# Nanobody mutants against a bacterial polymerase nucleotidyl transferase domain-containing protein

Target sequence: MDKEKIIKILRDNRPLLARHHVRSLSVFGSVVRGKVGPSSDIDVLVEFEPGAAVGLFEFMRLKRELSELLGMEVDLGTPDALHPALRDDILREAVHVA

Starting nanobody, numbered sequentially: QVQLVESGGGLVQAGGSLRLSCAASGRTISSRTMAWFRQAPGKEREFVAAVFWSGSTKYADSVKGRFTISRDNAKNTVFLQMNSLKPEDTAVYYCAALRFADSLTSSDGLIYWGQGTQVTVSS

Predicted structure:
Amino acid sequence: MDKEKIIKILRDNRPLLARHHVRSLSVFGSVVRGKVGPSSDIDVLVEFEPGAAVGLFEFMRLKRELSELLGMEVDLGTPDALHPALRDDILREAVHVA
Amino acid sequence: QVQLVESGGGLVQAGGSLRLSCAASGRTISSRTMAWFRQAPGKEREFVAAVFWSGSTKYADSVKGRFTISRDNAKNTVFLQMNSLKPEDTAVYYCAALRFADSLTSSDGLIYWGQGTQVTVSS
């Protein structure tokens, strides 16, 4: 699985993203380098629509649905969950995919 | 699932050097952001250095030019080379690995922390 295939899969499934109030997705780590195997995790950074009230159950459902969609374990996080000392640098290096 | 074990701390005279090691087990660190933080007595834990998944690095202003973070993916280990040590560098040094916890918020839930190693710099 490479970055281009991930982008296509996510774009072909925009209604799923919309149902979860997703404004954007970005990825980082090994998937950006193209070194992703079947047992690899993919680190996904999600931004929700402003004002969306996404609780823990919906967040975990999104994680599960993305994992099933991509055939890989998805580690899902938000920008606010990133440690402040590292946040801007991680965001600068993340790659937009949807 | 990741365990981080720091080593290489100790007592050293000002101007000296130490090399800290952080051995990771449970998962590979080759694609993770890894960092060192430190905490002096009576102070909050502060950022020291990071190496990002891209290979780029970041340093706190107080250690730039003196400390170097590096990674050996074959040994699943991160290092902090500390040169020109000052008494102000005295602290417990913690290795940290960025983990995207399945969490909407919390910096505490998104980092695997080691147990720490003491560095004491005497004048």
């Amino acid at each position: 699985m490479d970055k281009e295939k991930i982008i296509k899969i996510l774009r072909d499934n925009r209604p799923l993203l919309a149902r979860h109030h997703v404004r954007s997705l970005s990825v980082f780590g090994s998937v950006v380098r193209g070194k992703v195997g079947p047992s690899s995790d993919i680190d996904v950074l999600v931004e929700f629509e402003p004002g969306a009230a996404v609780g823990l159950f919906e967040f975990m459902r999104l994680k599960r649905e993305l994992s099933e969609l991509l055939g890989m374990e998805v580690d899902l996080g938000t920008p606010d969950a990133l440690h402040p000392a590292l946040r801007d640098d991680i965001l600068r290096e993340a790659v937009h995919v949807a | 699932q990741v365990q981080l074990v720091e080593s290489g701390g100790g007592l050293v005279q000002a101007g000296g050097s130490l090399r800290l090691s952080c051995a990771a087990s449970g998962r590979t660190i080759s694609s993770r952001t890894m960092a060192w933080f430190r905490q002096a007595p009576g102070k909050e834990r502060e950022f020291v250095a990071a190496v990002f998944w891209s290979g780029s690095t970041k340093y706190a202003d107080s250690v730039k030019g003196r400390f170097t973070i590096s990674r050996d993916n074959a040994k699943n280990t991160v290092f902090l080379q500390m040169n020109s040590l000052k008494p102000e560098d005295t602290a417990v040094y913690y290795c940290a690995a960025l983990r995207f916890a399945d969490s909407l918020t919390s910096s505490d839930g998104l980092i695997y922390w080691g147990q720490g190693t003491q560095v004491t710099v005497s004048s």

All structures and binding outcomes are computed, and none has been tested experimentally.

## Phenylalanine 52 to leucine, alanine 101 to isoleucine, serine 106 to tyrosine

The predicted call on this mutant is enhanced binding, and it becomes the best design so far. In the binder's CDR2, Leu52 trades target Leu86 and Ile90 for Glu93. In CDR3, Ile101 reaches target Asp75, while Tyr106 lies along target Ala81 to Pro84 and forms a backbone hydrogen bond with Asp80. The added CDR3 contact may help, but no mutation is isolated.

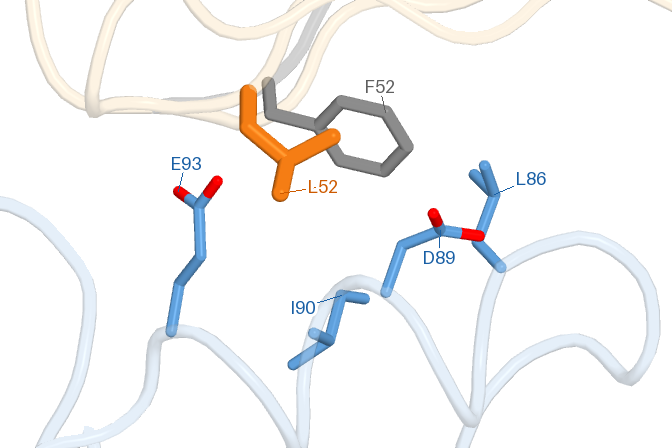
Phenylalanine 52 (old, gray) to leucine (new, orange), with target Leu86, Asp89, Ile90 and Glu93 in blue. The close-ups each come from a single predicted structure, whose polar contacts are dashed; a bond that most other predictions lack is treated as absent in the text.

## Arginine 32 to aspartate, phenylalanine 100 to leucine

With these mutations, predicted binding goes up, and both are carried forward. Binder position 32, in CDR1, has no stable contact before or after. Leu100 keeps target Phe28, Leu45 and Gly77, adds Asp43 and Asp75, and gives up others, including Leu76 and Leu82. A smaller hydrophobic side chain may sit more comfortably against these target strands.

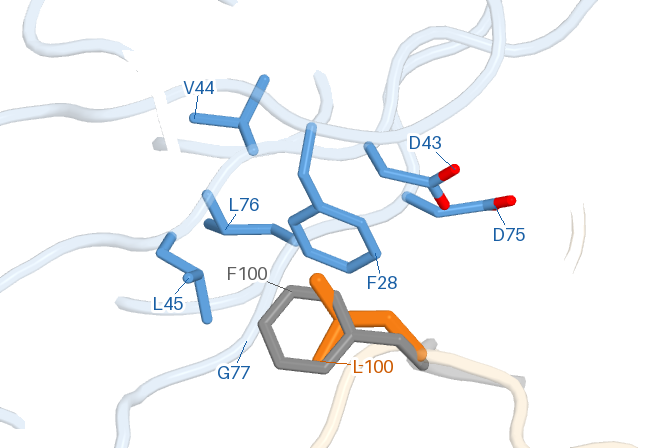
Phenylalanine 100 to leucine, with target Phe28, Asp43, Leu45, Asp75 and Gly77.

## Tryptophan 53 to isoleucine, tyrosine 106 to phenylalanine

Given these mutations, the binder is expected to fall far short of the best design so far. The binder's Trp53 spans target Phe28, Gly29, Val32, Arg33, Ile90 and Glu93, whereas isoleucine misses Val32, Ile90 and Glu93. Phe106 only grazes the target segment that tyrosine covers. Either loss could contribute.

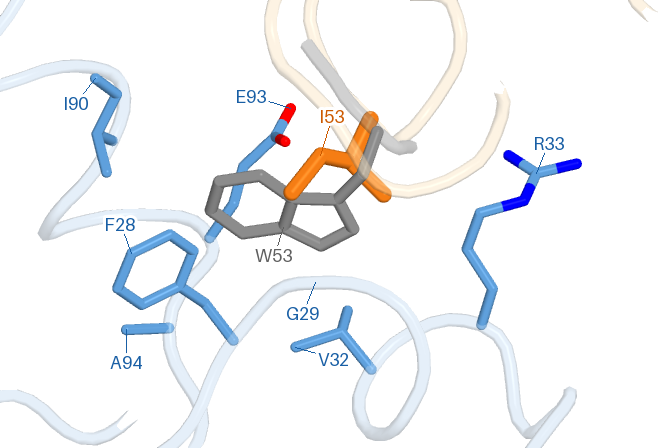
Tryptophan 53 to isoleucine, with target Phe28, Val32, Arg33, Ile90 and Glu93.

## Leucine 52 to methionine, tyrosine 106 to lysine

In this mutant, the modeled hold on the target is weaker. Binder Met52 adds target Ile90, but Lys106 retains none of the tyrosine's contacts. The binder also loses the backbone hydrogen bond from Leu104 to target Thr78, suggesting a less settled CDR3.

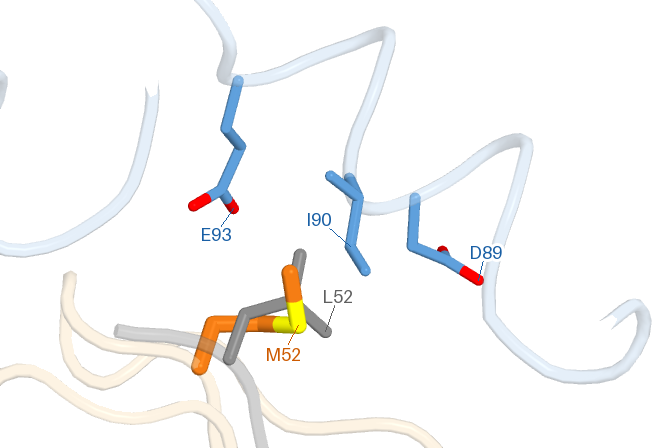
Leucine 52 to methionine, with target Asp89, Ile90 and Glu93.

## Tryptophan 53 to histidine, aspartate 102 to tyrosine, tyrosine 106 to arginine

These mutations make the nanobody bind far worse in the prediction. Binder His53 keeps only target Gly29 and the backbone bond to Arg33. Tyr102 reaches target Leu56 and Phe59 but forfeits aspartate's salt bridge to Lys63 and hydrogen bonds to Leu76. Arg106 merely brushes target Asp80, so all three sites lose established contacts.

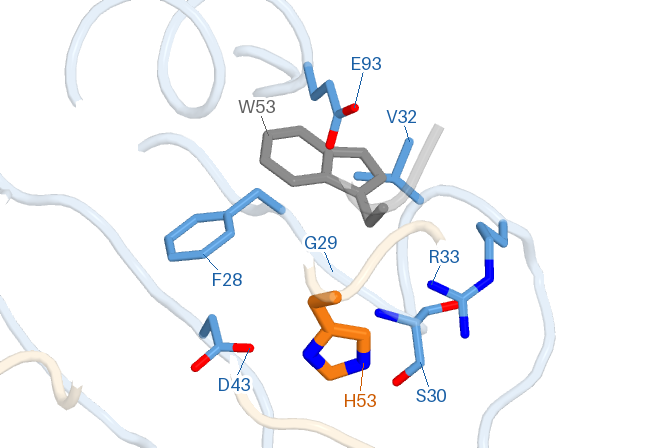
Tryptophan 53 to histidine, with target Phe28, Gly29, Val32, Arg33 and Glu93.

## Serine 31 to aspartate, leucine 98 to tyrosine, isoleucine 101 to serine

As modeled, this combination appears to impair binding. Binder Asp31 gains a salt bridge to target Arg33, Tyr98 reaches target Phe28, Leu82 and Ile90, and position 101 stays peripheral. However, binder positions 50, 58 and 98 all lose target Leu86. Uncovering that hydrophobic residue may outweigh the gains.

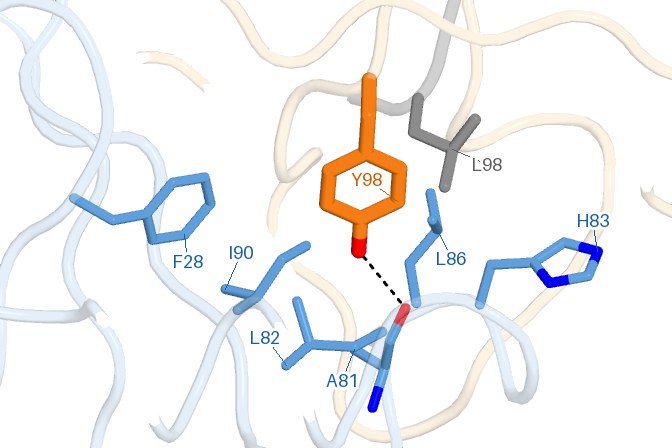
Leucine 98 to tyrosine, with target Phe28, Leu82, Leu86 and Ile90.

## Serine 54 to aspartate, leucine 100 to phenylalanine

The predicted call here is sharply reduced binding, with no reliable placement of the binder. Its Ser54 normally hydrogen-bonds to target Glu93, which would probably repel an aspartate. Phe100 is accommodated in earlier designs, making Asp54 the likelier cause, though this is not isolated.

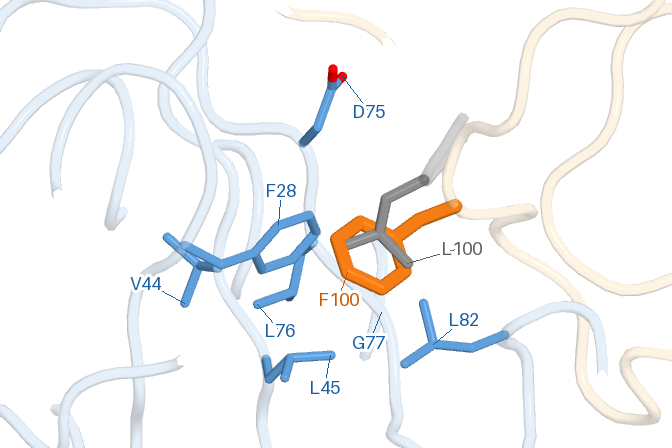
Leucine 100 to phenylalanine, with target Phe28, Leu45, Asp75 and Gly77.

## Tryptophan 53 to serine, leucine 104 to serine

Predicted binding drops steeply with this pair, and no dependable complex emerges. Small polar serines probably cannot replace the binder's broad Trp53 ring or the hydrophobic contact between its Leu104 and target Phe59.

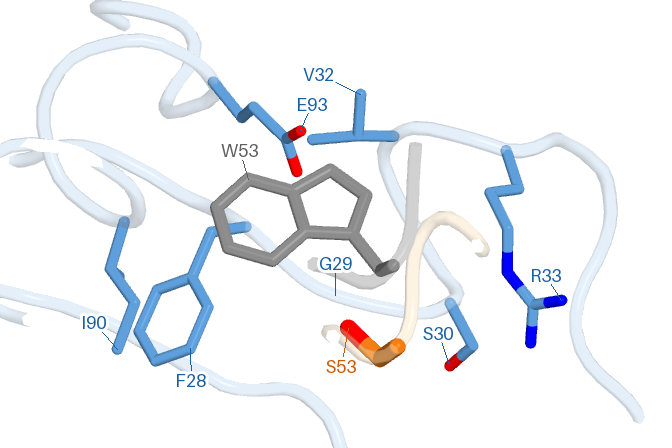
Tryptophan 53 to serine, with target Phe28, Val32, Arg33, Ile90 and Glu93.

## Threonine 33 to glycine, leucine 52 to proline, serine 54 to tyrosine

This mutant is expected to rank far below the best design so far. Its position on the target is uncertain, so new contacts cannot be read. Binder Thr33 contributes little direct contact, but Pro52 could distort CDR2, and bulky Tyr54 may not reproduce serine's hydrogen bond to target Glu93.

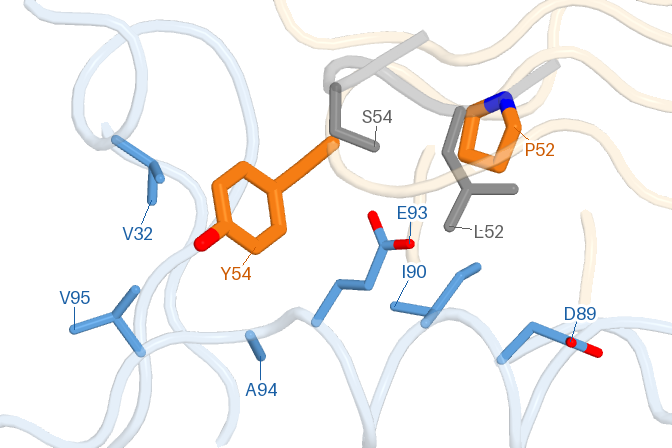
Serine 54 to tyrosine and leucine 52 to proline, laid onto the earlier design's pose, with target Asp89, Ile90 and Glu93.

## Leucine 52 to phenylalanine, leucine 100 to isoleucine, isoleucine 101 to leucine

The binder's predicted grip is weaker in this mutant. Its Phe52 regains target Leu86 and Ile90, while Leu101 makes no lasting contact. Ile100 exchanges target Asp43 and Gly77 for Leu76, and the salt bridge from binder Arg99 to target Asp41 disappears. Isoleucine's branching near the backbone may suit this site less well.

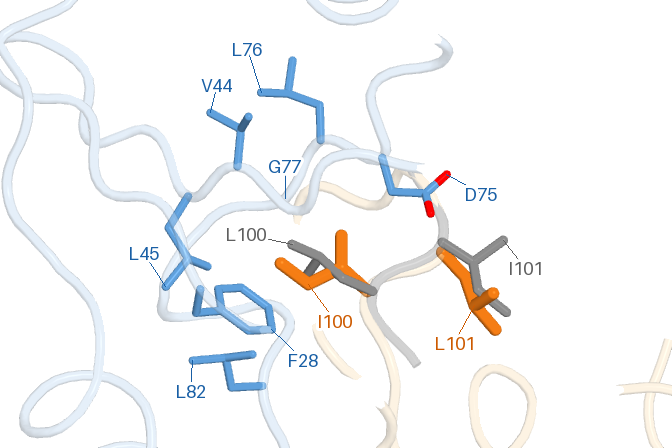
Leucine 100 to isoleucine and isoleucine 101 to leucine, with target Phe28, Leu45, Asp75, Leu76 and Gly77.

## Tryptophan 53 to alanine, aspartate 102 to phenylalanine

These mutations are computed to make the nanobody bind worse. Binder Ala53 touches only target Gly29, and Ser56 loses its hydrogen bond to target Glu93. Phe102 finds hydrophobic partners in target Leu56, Phe59 and Met60, which may partly offset the missing tryptophan and the lost salt bridge to Lys63.

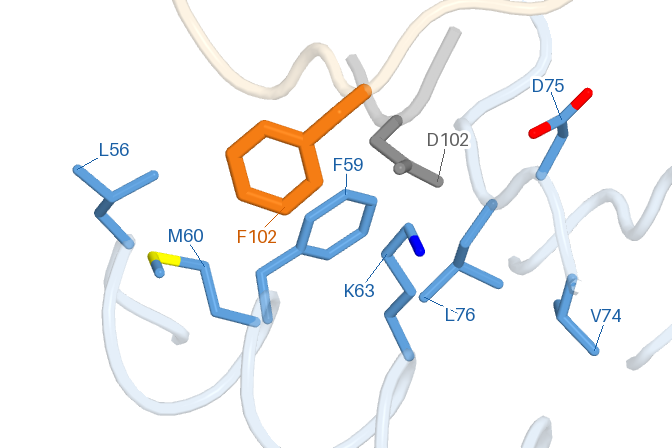
Aspartate 102 to phenylalanine, with target Leu56, Phe59, Met60 and Lys63.

## Tyrosine 106 to glutamine, isoleucine 111 to phenylalanine

In the model, this pair appears to enhance binding, and the mutant becomes the best design so far. Binder Gln106 only skims target Ala81, and Asp102 loses its salt bridge to target Lys63, so neither earlier interaction is indispensable. Phe111, in CDR3, keeps target His83 and adds Leu86, while binder Trp53 extends to target Ala94. The new aromatic contact plausibly compensates.

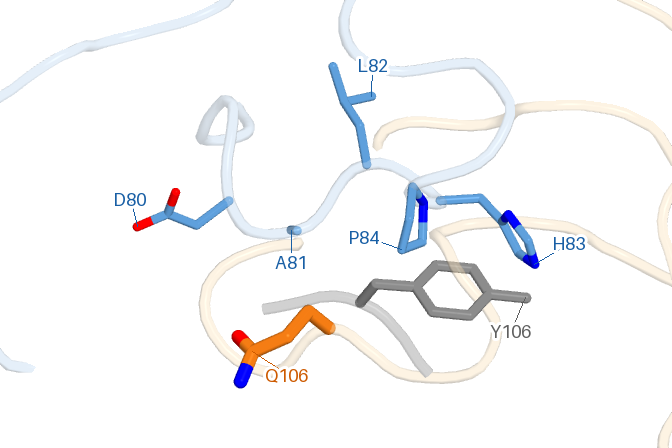
Tyrosine 106 to glutamine, with target Asp80, Ala81, Leu82, His83 and Pro84.

## Leucine 52 to arginine, serine 56 to glycine, aspartate 108 to phenylalanine

The predicted call is much poorer binding, without a trustworthy bound arrangement. Binder Arg52 might seem suited to target Asp89 and Glu93, but could crowd the site. Gly56 removes a hydroxyl that bonds to target Glu93, while binder Asp108 is only marginally in contact to begin with. The cause remains unresolved.

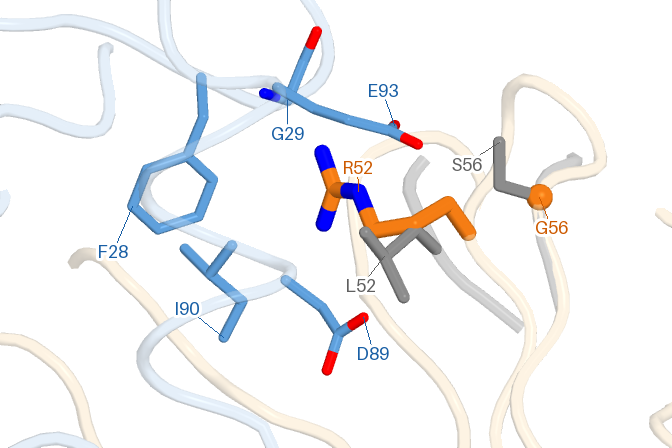
Leucine 52 to arginine and serine 56 to glycine, laid onto the earlier design's pose, with target Asp89, Ile90 and Glu93.

## Tryptophan 53 to alanine, isoleucine 101 to glycine, serine 107 to glutamate

With these mutations, predicted binding goes down. Binder positions 101 and 107 stay off the interface. Ala53 makes backbone hydrogen bonds to target Arg33 and Glu93 but otherwise touches only Gly29, and binder Ser56 again loses Glu93. The missing tryptophan is the likeliest explanation.

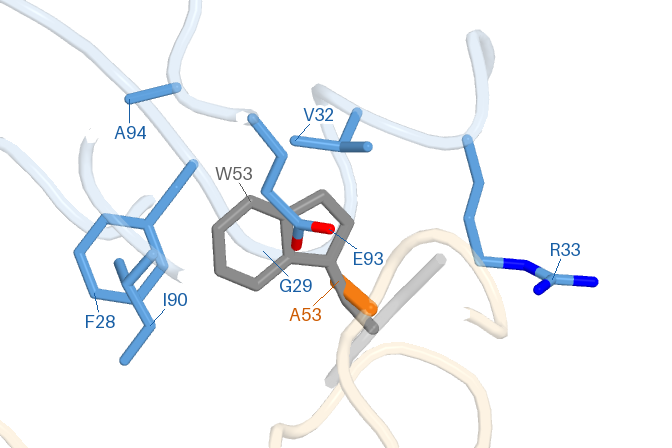
Tryptophan 53 to alanine, with target Phe28, Gly29, Val32, Arg33, Ile90 and Glu93.

## Leucine 52 to phenylalanine, tryptophan 53 to tyrosine

Given this pair, the binder is expected to trail the best design so far by a wide margin. Its Phe52 adds target Leu86 and Ile90. Tyr53 loses target Ile90 and Ala94 but keeps the other tryptophan contacts and bonds to the Glu93 backbone. These modest changes do not explain so large a drop.

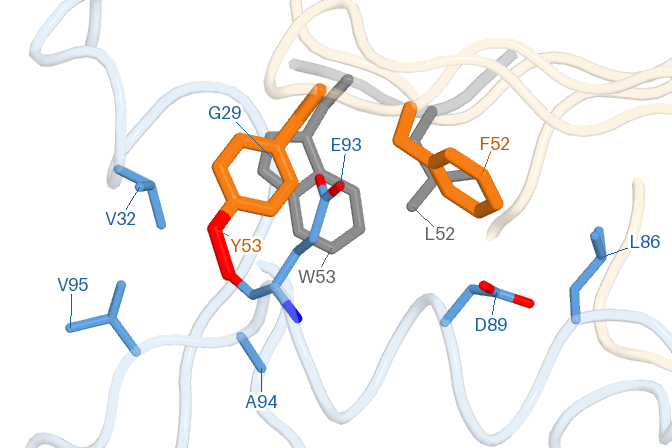
Tryptophan 53 to tyrosine and leucine 52 to phenylalanine, with target Val32, Leu86, Asp89, Glu93 and Ala94.

## Tryptophan 53 to isoleucine, leucine 100 to histidine, phenylalanine 111 to tyrosine

In this mutant, the computed hold on the target is far weaker. Binder Ile53 retains only target Gly29, His100 only Phe28, and Tyr111 loses both His83 and Leu86. The more polar replacements at 100 and 111 may suit these partly hydrophobic surfaces poorly, compounding the loss of tryptophan.

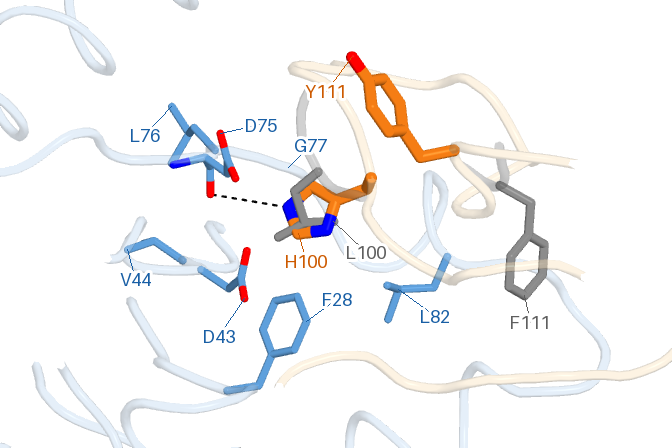
Leucine 100 to histidine and phenylalanine 111 to tyrosine, with target Phe28, Asp43, Asp75, Gly77 and Leu82.

## The final design and what the target wants

The best design overall carries Asp32, Leu52, Leu100, Ile101, Gln106 and Phe111. It is predicted to bind far better than the starting nanobody, with a confidently modeled interface.

Final sequence: QVQLVESGGGLVQAGGSLRLSCAASGRTISSDTMAWFRQAPGKEREFVAAVLWSGSTKYADSVKGRFTISRDNAKNTVFLQMNSLKPEDTAVYYCAALRLIDSLTQSDGLFYWGQGTQVTVSS

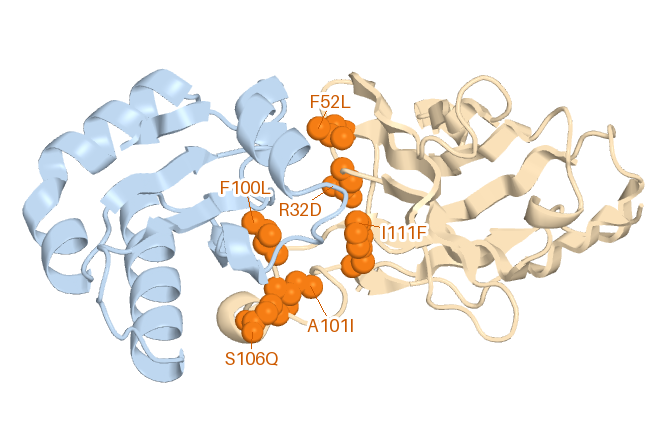
The final complex, with the target pale blue, the binder pale orange and side chains that differ from the start as orange spheres.

The predictions favor tryptophan at binder position 53, spanning the target from Phe28 and Val32 to Ile90 and Ala94. Every mutant lacking it fares worse, though each also carries other mutations. Around it, they favor leucine at 52, small hydroxyl side chains at 54 and 56 for target Glu93, and the unchanged Lys58 opposite target Asp89.

In CDR3, the favored residues are leucine at 100 against target Phe28 and Leu45, leucine at 104 against Leu56 and Phe59, and phenylalanine at 111 against His83 and Leu86. Binder Phe37 and Phe47 help cover that last patch, and Arg27 and Arg99 pair with target Asp41. Binder positions 32, 101 and 106 end with little direct contact.

The predictions argue against replacing Trp53, placing negative charge or bulk beside target Glu93, and making the binder's hydrophobic anchors more polar. Extra contacts at one position do not by themselves signal a better design.